The target was a PilZ domain-containing protein from Sphingomonadales.

Target sequence (possibly a single domain): MNAVFYSRPATPQRQREGERKSVRMIASIRERSATAHDAVISDLSRTGCRVSNIFLRAGNPIWVRFGHLAPIESRVIWARSDIAGIRFEHPLHPAVLDHITNRVAR

Starting minibinder sequence: MSVYEAFFEAMEQGIDAAIEFFDELLERLKRSKSEEEYEELLHLLVIFRQYFGDPEAFRKLMEKLRRVAAQ

Modelled complex:
Amino acid sequence: MNAVFYSRPATPQRQREGERKSVRMIASIRERSATAHDAVISDLSRTGCRVSNIFLRAGNPIWVRFGHLAPIESRVIWARSDIAGIRFEHPLHPAVLDHITNRVAR
Amino acid sequence: MSVYEAFFEAMEQGIDAAIEFFDELLERLKRSKSEEEYEELLHLLVIFRQYFGDPEAFRKLMEKLRRVAAQ
């Protein structure tokens, strides 16, 4: 049977919005044509995170690398002082998010 | 152990081990023709792309999956 008969229960809006994980971990962040710098990651979800201890500019593309995983194409949504909100260009797979929080974050 | 956990273990060994793991699941799909197994392999491809960042390897595995699904 193809997708016509596949009906998933609707995901509650609160569940998707509440998928942020309260973490504190180091990731490597690189801006276009620049060297990578370590930053502190928090409030990690499939769609984004909060970063600190780095100065970024809203609107800039960045690449966020958790451990040895591929760099994640991202966009700085807002920035204030050494703190910024980041959106990933492509949501992380749930299993990848679990991997990051369970194996990389320690 | 879930298939995801096993795939992560394979990927930690290297890209060749991950491809071998994926190929084994493809062979099972050829015989079973299971929609659930097909969807599972699509999920593994997304995970693979996010883990390795190797576009050529990703495209090769995607093409293999498409060919199996077309049979």

All structures and binding effects described here were computed, and none was measured.

Design 1 introduced Glu12→Arg/Gln50→Pro into the binder. Glu12, in helix 1, had formed a salt bridge with target Arg103, while Gln50, in helix 3, had hydrogen-bonded to the target backbone at Ala70, Pro91 and His93 and rested against Leu92. Predicted affinity was far lower than for the starting binder, and no reliable binding pose emerged. Arginine probably repelled Arg103, and proline could both distort the helix and remove hydrogen bonds.

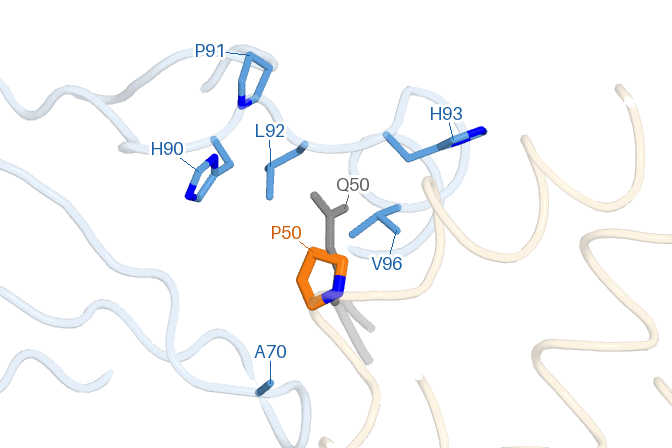
Gln50→Pro overlaid on the earlier pose, with the old side chain gray, the new one orange and target residues, including Ala70, Pro91, Leu92 and His93, blue. These views use one predicted model apiece and draw its polar contacts as dashes; the text counts only contacts that most of the models share.

Design 2 carried Tyr4→Trp/Glu12→Phe/Glu39→Lys. In helix 1, Tyr4 had lain against target Ala95 and Glu12 had paired with target Arg103; Glu39, in helix 3, had no lasting contact. The combination was predicted to weaken binding greatly, leaving the binder's placement uncertain. Loss of the salt bridge or the added bulk of tryptophan may have been responsible.

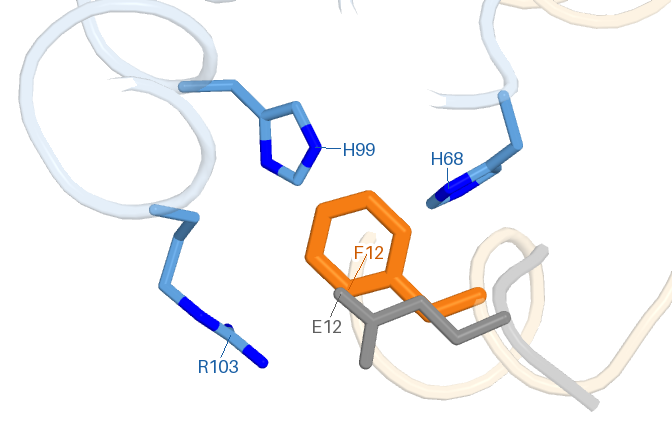
Glu12→Phe overlaid on the earlier pose, with target His68, His99 and Arg103.

Design 3 combined Phe8→Leu/Gln13→Arg/Glu35→Arg. Of these binder residues, only Phe8 in helix 1 had consistently touched the target, covering its helical residues Ala95, Val96 and His99. The modelled interaction became much weaker, and new contacts could not be assigned. Leucine, although hydrophobic, may have covered this patch less well than a broad aromatic ring.

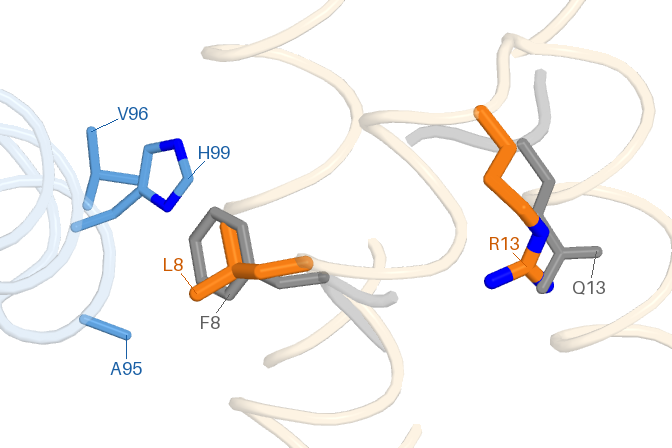
Phe8→Leu/Gln13→Arg with target Ala95, Val96 and His99.

Design 4 made the substitutions Asp16→Glu/Arg49→Gln. Asp16, in helix 2, had no persistent target contact, and Arg49, in helix 3, had only grazed target Ala70. This design was expected to be a stronger binder and replaced the starting sequence as the running best. Glu16 likewise found no steady partner and Gln49 still only brushed Ala70, so their contacts did not explain the gain.

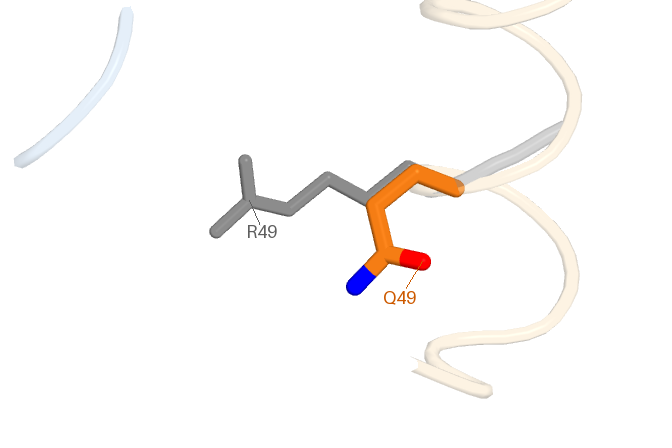
Arg49→Gln, with no target residue near enough to be shown.

Design 5 applied Tyr4→Glu/Phe8→Leu/Tyr38→Leu to design 4. There, Tyr4 had leaned on target His93 and Phe8 on target Ala95, Val96 and His99, while Tyr38 in helix 3 had no stable contact. Predicted affinity fell sharply, and the complex had no dependable pose. Removing both aromatic rings from the binding face of helix 1 plausibly cost too much packing.

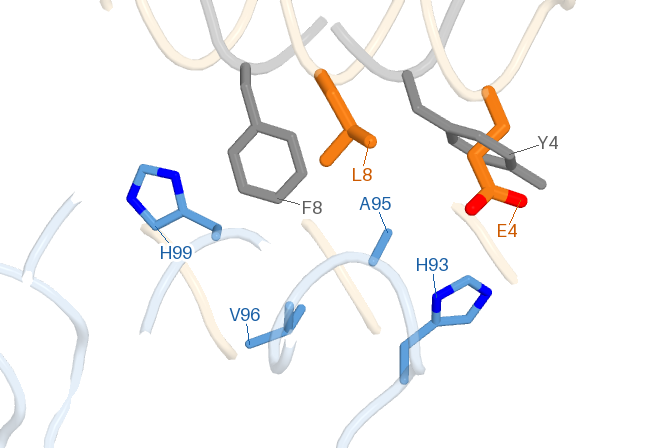
Tyr4→Glu/Phe8→Leu with target His93, Ala95, Val96 and His99.

In design 6, the substitutions were Phe8→Arg/Tyr51→Arg. Phe8 had covered the target's helical patch, and Tyr51, in helix 3, had contacted target Leu69 and shared a backbone hydrogen bond with target Ala70. The pair was expected to hurt binding severely. No clear pose remained, perhaps because two positive charges now faced largely nonpolar surfaces that could not repay the cost of shedding water.

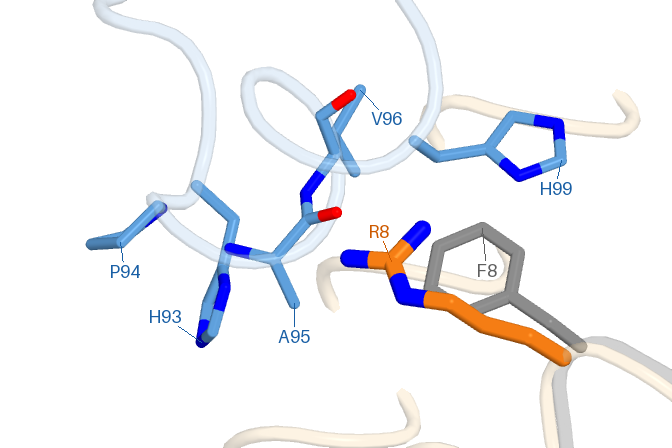
Phe8→Arg superimposed on the earlier pose, with target Ala95, Val96 and His99.

Design 7 contained Phe8→Ser/Ile47→Phe/Phe52→Leu. Phe8 had sat on the target helix; in binder helix 3, Ile47 had nestled against target His93 and Val96, and Phe52 had skimmed target Ala70. A far weaker binder was predicted, with unresolved contacts. Serine probably left the helical patch uncovered, while phenylalanine may have been too large for position 47.

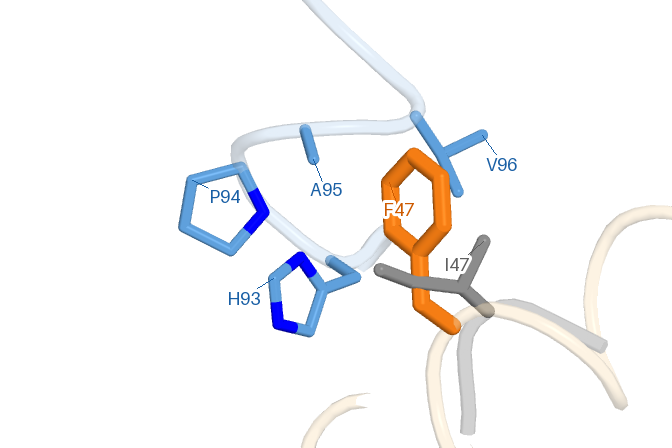
Ile47→Phe overlaid on the earlier pose, with target His93, Pro94, Ala95 and Val96.

Design 8 introduced Phe8→Tyr/Ile47→Lys at two binder positions that had both touched target Val96. These substitutions were predicted to weaken binding substantially, and the binder could not be placed with confidence. A hydroxyl and a charged amine were likely poor neighbours for a valine side chain, although their effects were not separated.

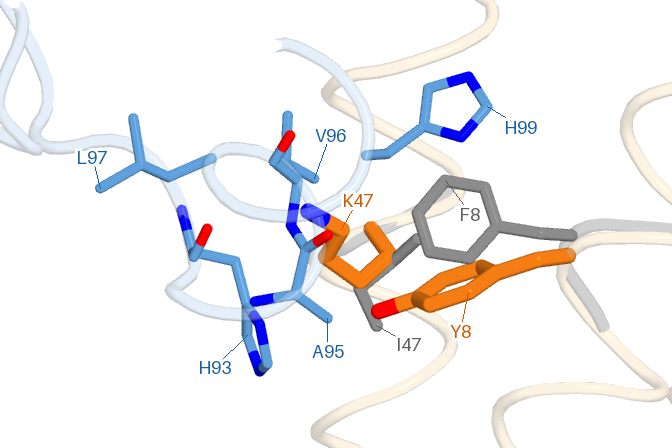
Phe8→Tyr/Ile47→Lys on the earlier pose, with target His93, Ala95, Val96 and His99.

Design 9 carried Phe8→Leu/Glu35→Arg/His43→Asn. Phe8 had contacted the target helix, Glu35 had no regular partner, and His43, in helix 3, had hydrogen-bonded to target His93. Predicted affinity was much lower, with no trustworthy pose. Besides the loss of the ring at position 8, asparagine may have been too short to preserve the hydrogen bond.

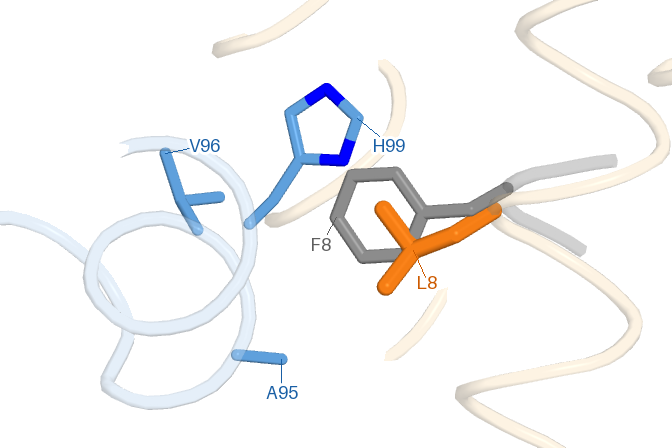
Phe8→Leu beside target Ala95, Val96 and His99.

Design 10 comprised Glu12→Ala/Tyr51→Trp/Phe52→His. Glu12 had paired with target Arg103, Tyr51 had engaged the target loop at Leu69 and Ala70, and Phe52 had just reached Ala70. The modelled interaction weakened markedly and lost its defined geometry. Alanine could not form the salt bridge, and the altered rings may have shifted helix 3 away from the loop.

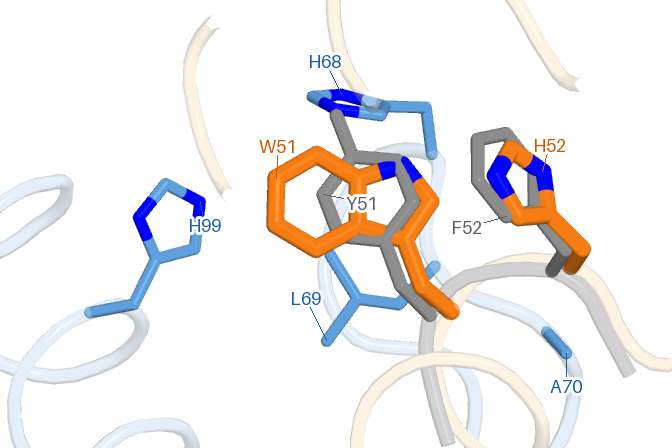
Tyr51→Trp/Phe52→His with target His68, Leu69, Ala70 and His99.

Design 11 made the substitutions Tyr4→Ile/Ile47→Gln. Both original residues had pressed against target His93, with Ile47 also meeting target Val96. This design was expected to be a much weaker binder, and its contacts were uncertain. Exchanging a ring for a branched chain, and a hydrocarbon for an amide, probably loosened the packing around His93.

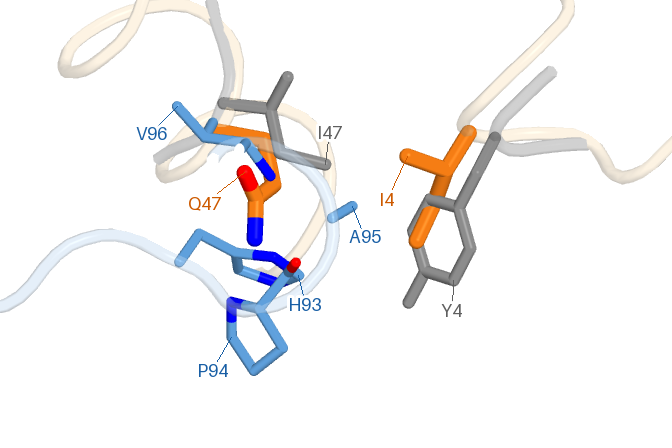
Tyr4→Ile/Ile47→Gln overlaid on the earlier pose, with target His93, Ala95 and Val96.

Design 12 combined Glu35→Pro/Glu40→Gln/Arg59→Glu, the first two in helix 3 and the third in helix 4. None of the old residues had steadily contacted the target. The set was predicted to strengthen binding and was carried forward in the new running best. The new residues made no lasting contacts either, so any benefit was presumably indirect, perhaps through helix conformation or charge distribution.

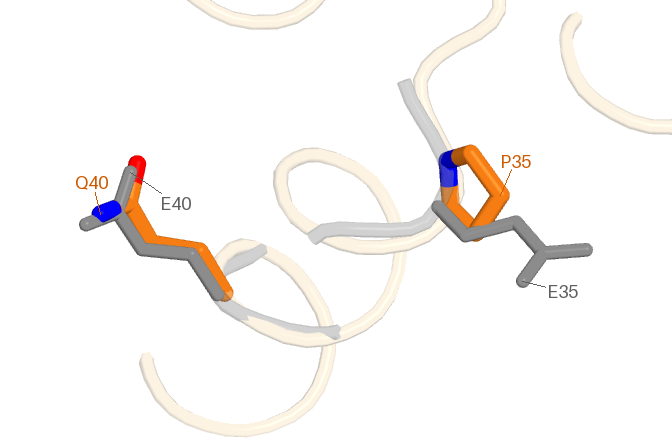
Glu35→Pro/Glu40→Gln, with no target residue close enough to appear.

Design 13 added Tyr4→Ala/Phe8→Tyr/Glu12→Gln to design 12. Tyr4 had touched target His93 and Ala95, Phe8 the helical patch, and Glu12 target Arg103. Predicted affinity dropped steeply, and no convincing pose was found. Helix 1 had lost a ring, gained a hydroxyl and given up a charge, any of which could have loosened its hold.

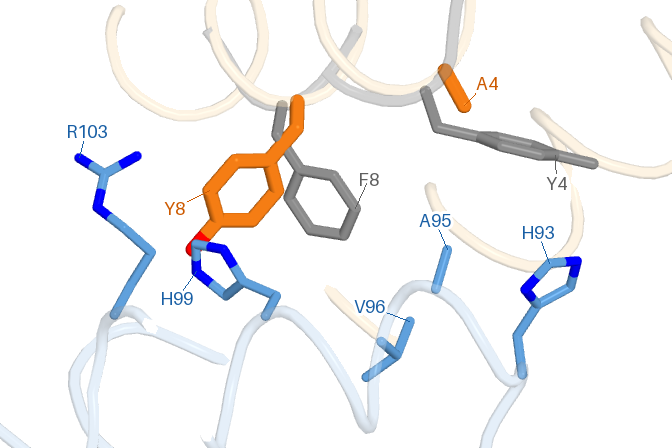
Tyr4→Ala/Phe8→Tyr on the earlier pose, with target His93, Ala95, Val96 and His99.

Design 14 introduced Val46→Leu/Phe52→Met into helix 3. Val46 had rested on target His93, and Phe52 had made marginal contact with target Ala70. Although both sites stayed hydrophobic, the pair was expected to hurt binding greatly, and the pose became unreliable. Leucine may have crowded His93, or Phe52 may have been supporting the binder's own fold.

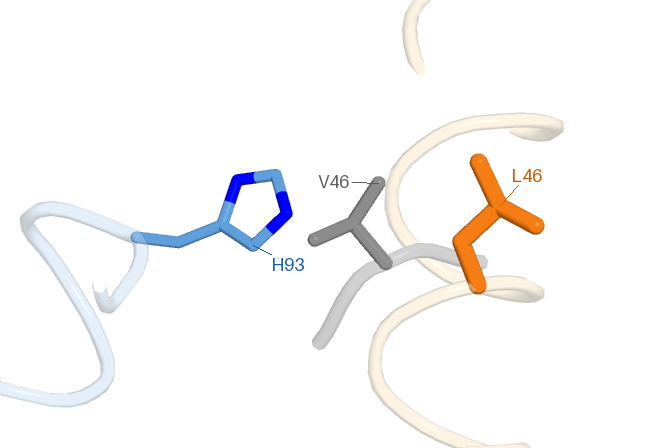
Val46→Leu next to target His93.

In design 15, the substitutions were Met11→Ala/Ile15→Pro/Ile47→Val. Met11 in helix 1 and Ile15 in helix 2 had no sustained target contact, whereas Ile47 had lain against target His93 and Val96. The modelled interaction grew stronger, making this the running best. Val47 kept both contacts, and Ala11 and Pro15 gained none. A smaller β-branched side chain thus appeared sufficient at position 47, but the gain could not be traced to any one substitution.

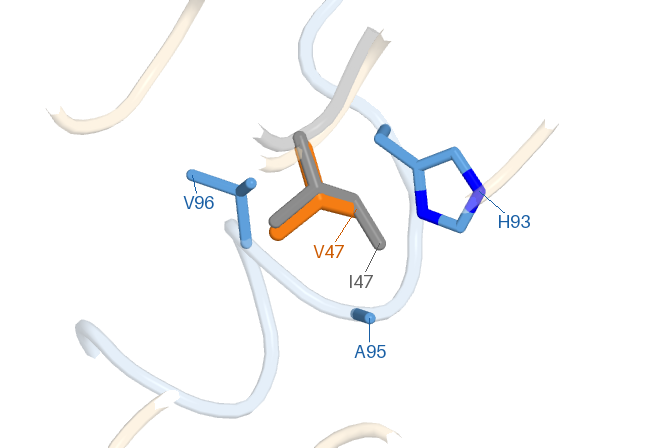
Ile47→Val with target His93, Ala95 and Val96.

Design 16 applied Tyr4→Trp/Glu12→Ala/Val47→Tyr to design 15. Tyr4 had contacted target His93 and Ala95, Glu12 target Arg103, and Val47 target His93 and Val96. The result was expected to be a far weaker binder and lacked a credible pose. Two enlarged side chains may have pushed the surfaces apart, compounding the loss of the salt bridge.

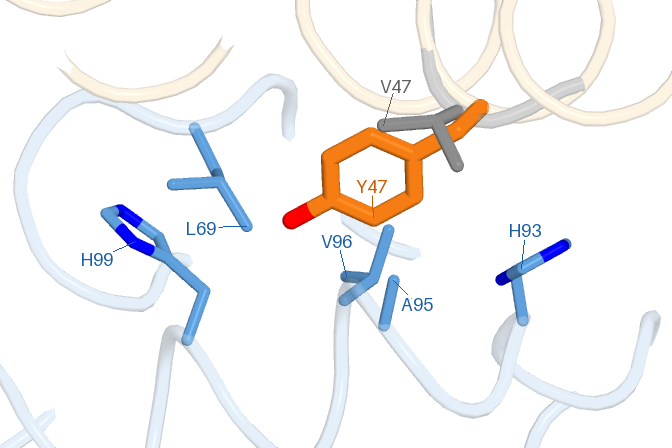
Val47→Tyr superimposed on the earlier pose, with target Leu69, His93 and Val96.

Design 17 carried His43→Gln/Gly53→Val. His43 had both hydrogen-bonded to and leaned against target His93, while Gly53, in a binder loop, had scarcely reached target Ala70. Predicted affinity was lower than for the running best. Gln43 kept the hydrogen bond but lost the packing; Val53 settled against Ala70, and binder Gln50 regained a backbone hydrogen bond to that residue. The histidine ring may have mattered more than these additions, or valine may have strained a loop suited to glycine.

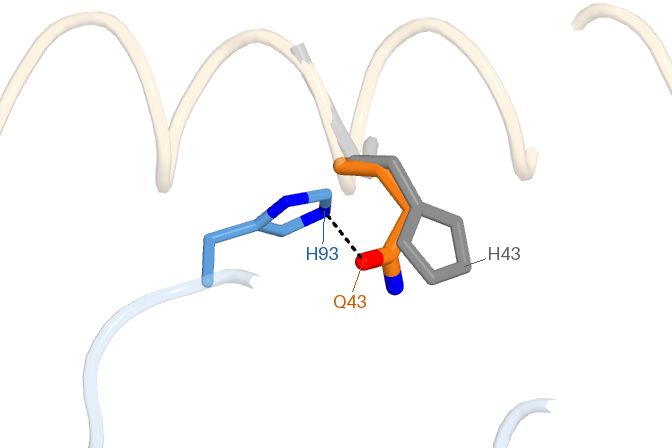
His43→Gln beside target His93.

Design 18 contained Tyr4→Thr/Phe8→Leu/Val46→Met. Between them, the original residues had covered target His93, Ala95, Val96 and His99. The substitutions were predicted to weaken binding severely, and no new contacts could be established. Smaller side chains on helix 1 probably left gaps, while the longer methionine may have fitted poorly beside His93.

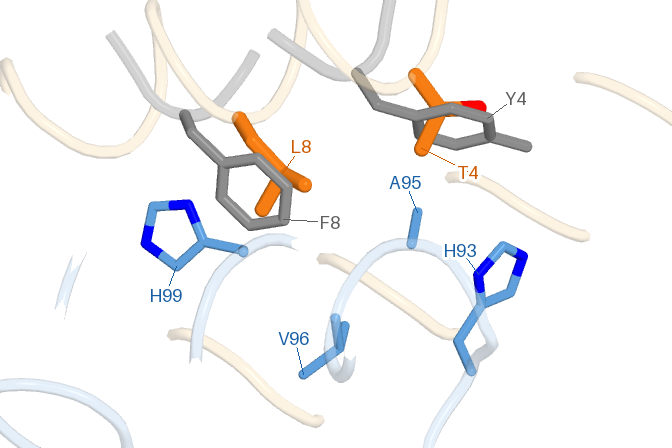
Tyr4→Thr/Phe8→Leu with target His93, Ala95, Val96 and His99.

Design 19 combined Tyr4→Ile/Phe8→Tyr/His43→Asp. Tyr4 and His43 had both met target His93, and Phe8 had occupied the helical patch. The modelled interaction was far weaker, without a well-defined pose. Losing two rings around His93 was a plausible cause, as was the added hydroxyl at position 8.

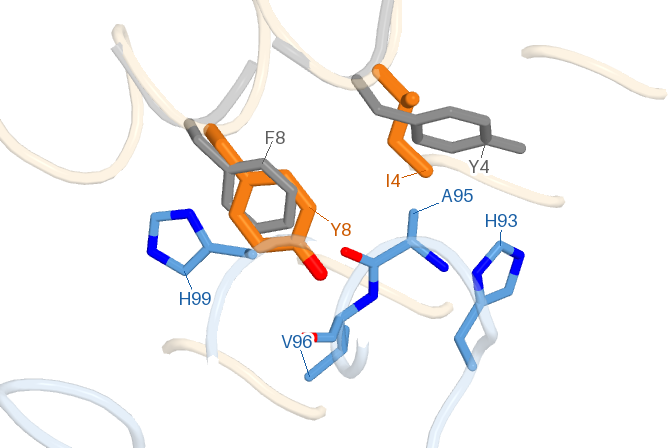
Tyr4→Ile/Phe8→Tyr overlaid on the earlier pose, with target His93, Ala95, Val96 and His99.

Design 15 was the best overall, with much higher predicted affinity than the starting binder and a confidently modelled interface. It had accumulated Met11→Ala/Ile15→Pro/Asp16→Glu/Glu35→Pro/Glu40→Gln/Ile47→Val/Arg49→Gln/Arg59→Glu.

Final sequence: MSVYEAFFEAAEQGPEAAIEFFDELLERLKRSKSPEEYEQLLHLLVVFQQYFGDPEAFEKLMEKLRRVAAQ

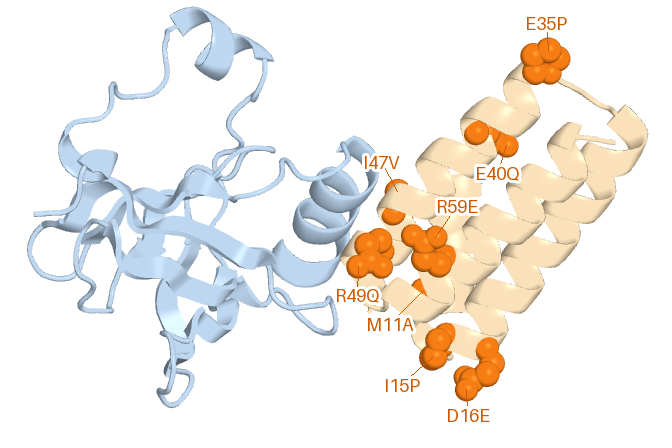
The final complex, with the target pale blue, the binder pale orange and side chains that differ from the start shown as orange spheres.

The predictions favored a binder that held this target with helices 1 and 3. On helix 1, they favored aromatic Tyr4 against target His93 and Ala95, the nonpolar ring of Phe8 over target Ala95, Val96 and His99, and acidic Glu12 opposite target Arg103. On helix 3, they favored His43 and compact Val46 beside target His93, with valine or isoleucine at position 47 also reaching target Val96. The amide-bearing Gln50 bonded to the target backbone at Pro91 and His93, and aromatic Tyr51 engaged target Leu69 and Ala70.

Because substitutions always came in groups, these individual preferences remained inferences. The predictions disfavored designs that replaced the interface rings, removed the charge at position 12, enlarged position 46, put bulky or polar residues at 47, or placed proline at 50. Predicted gains came from preserving the chemistry of this binding face while varying residues that had little or no contact with the target.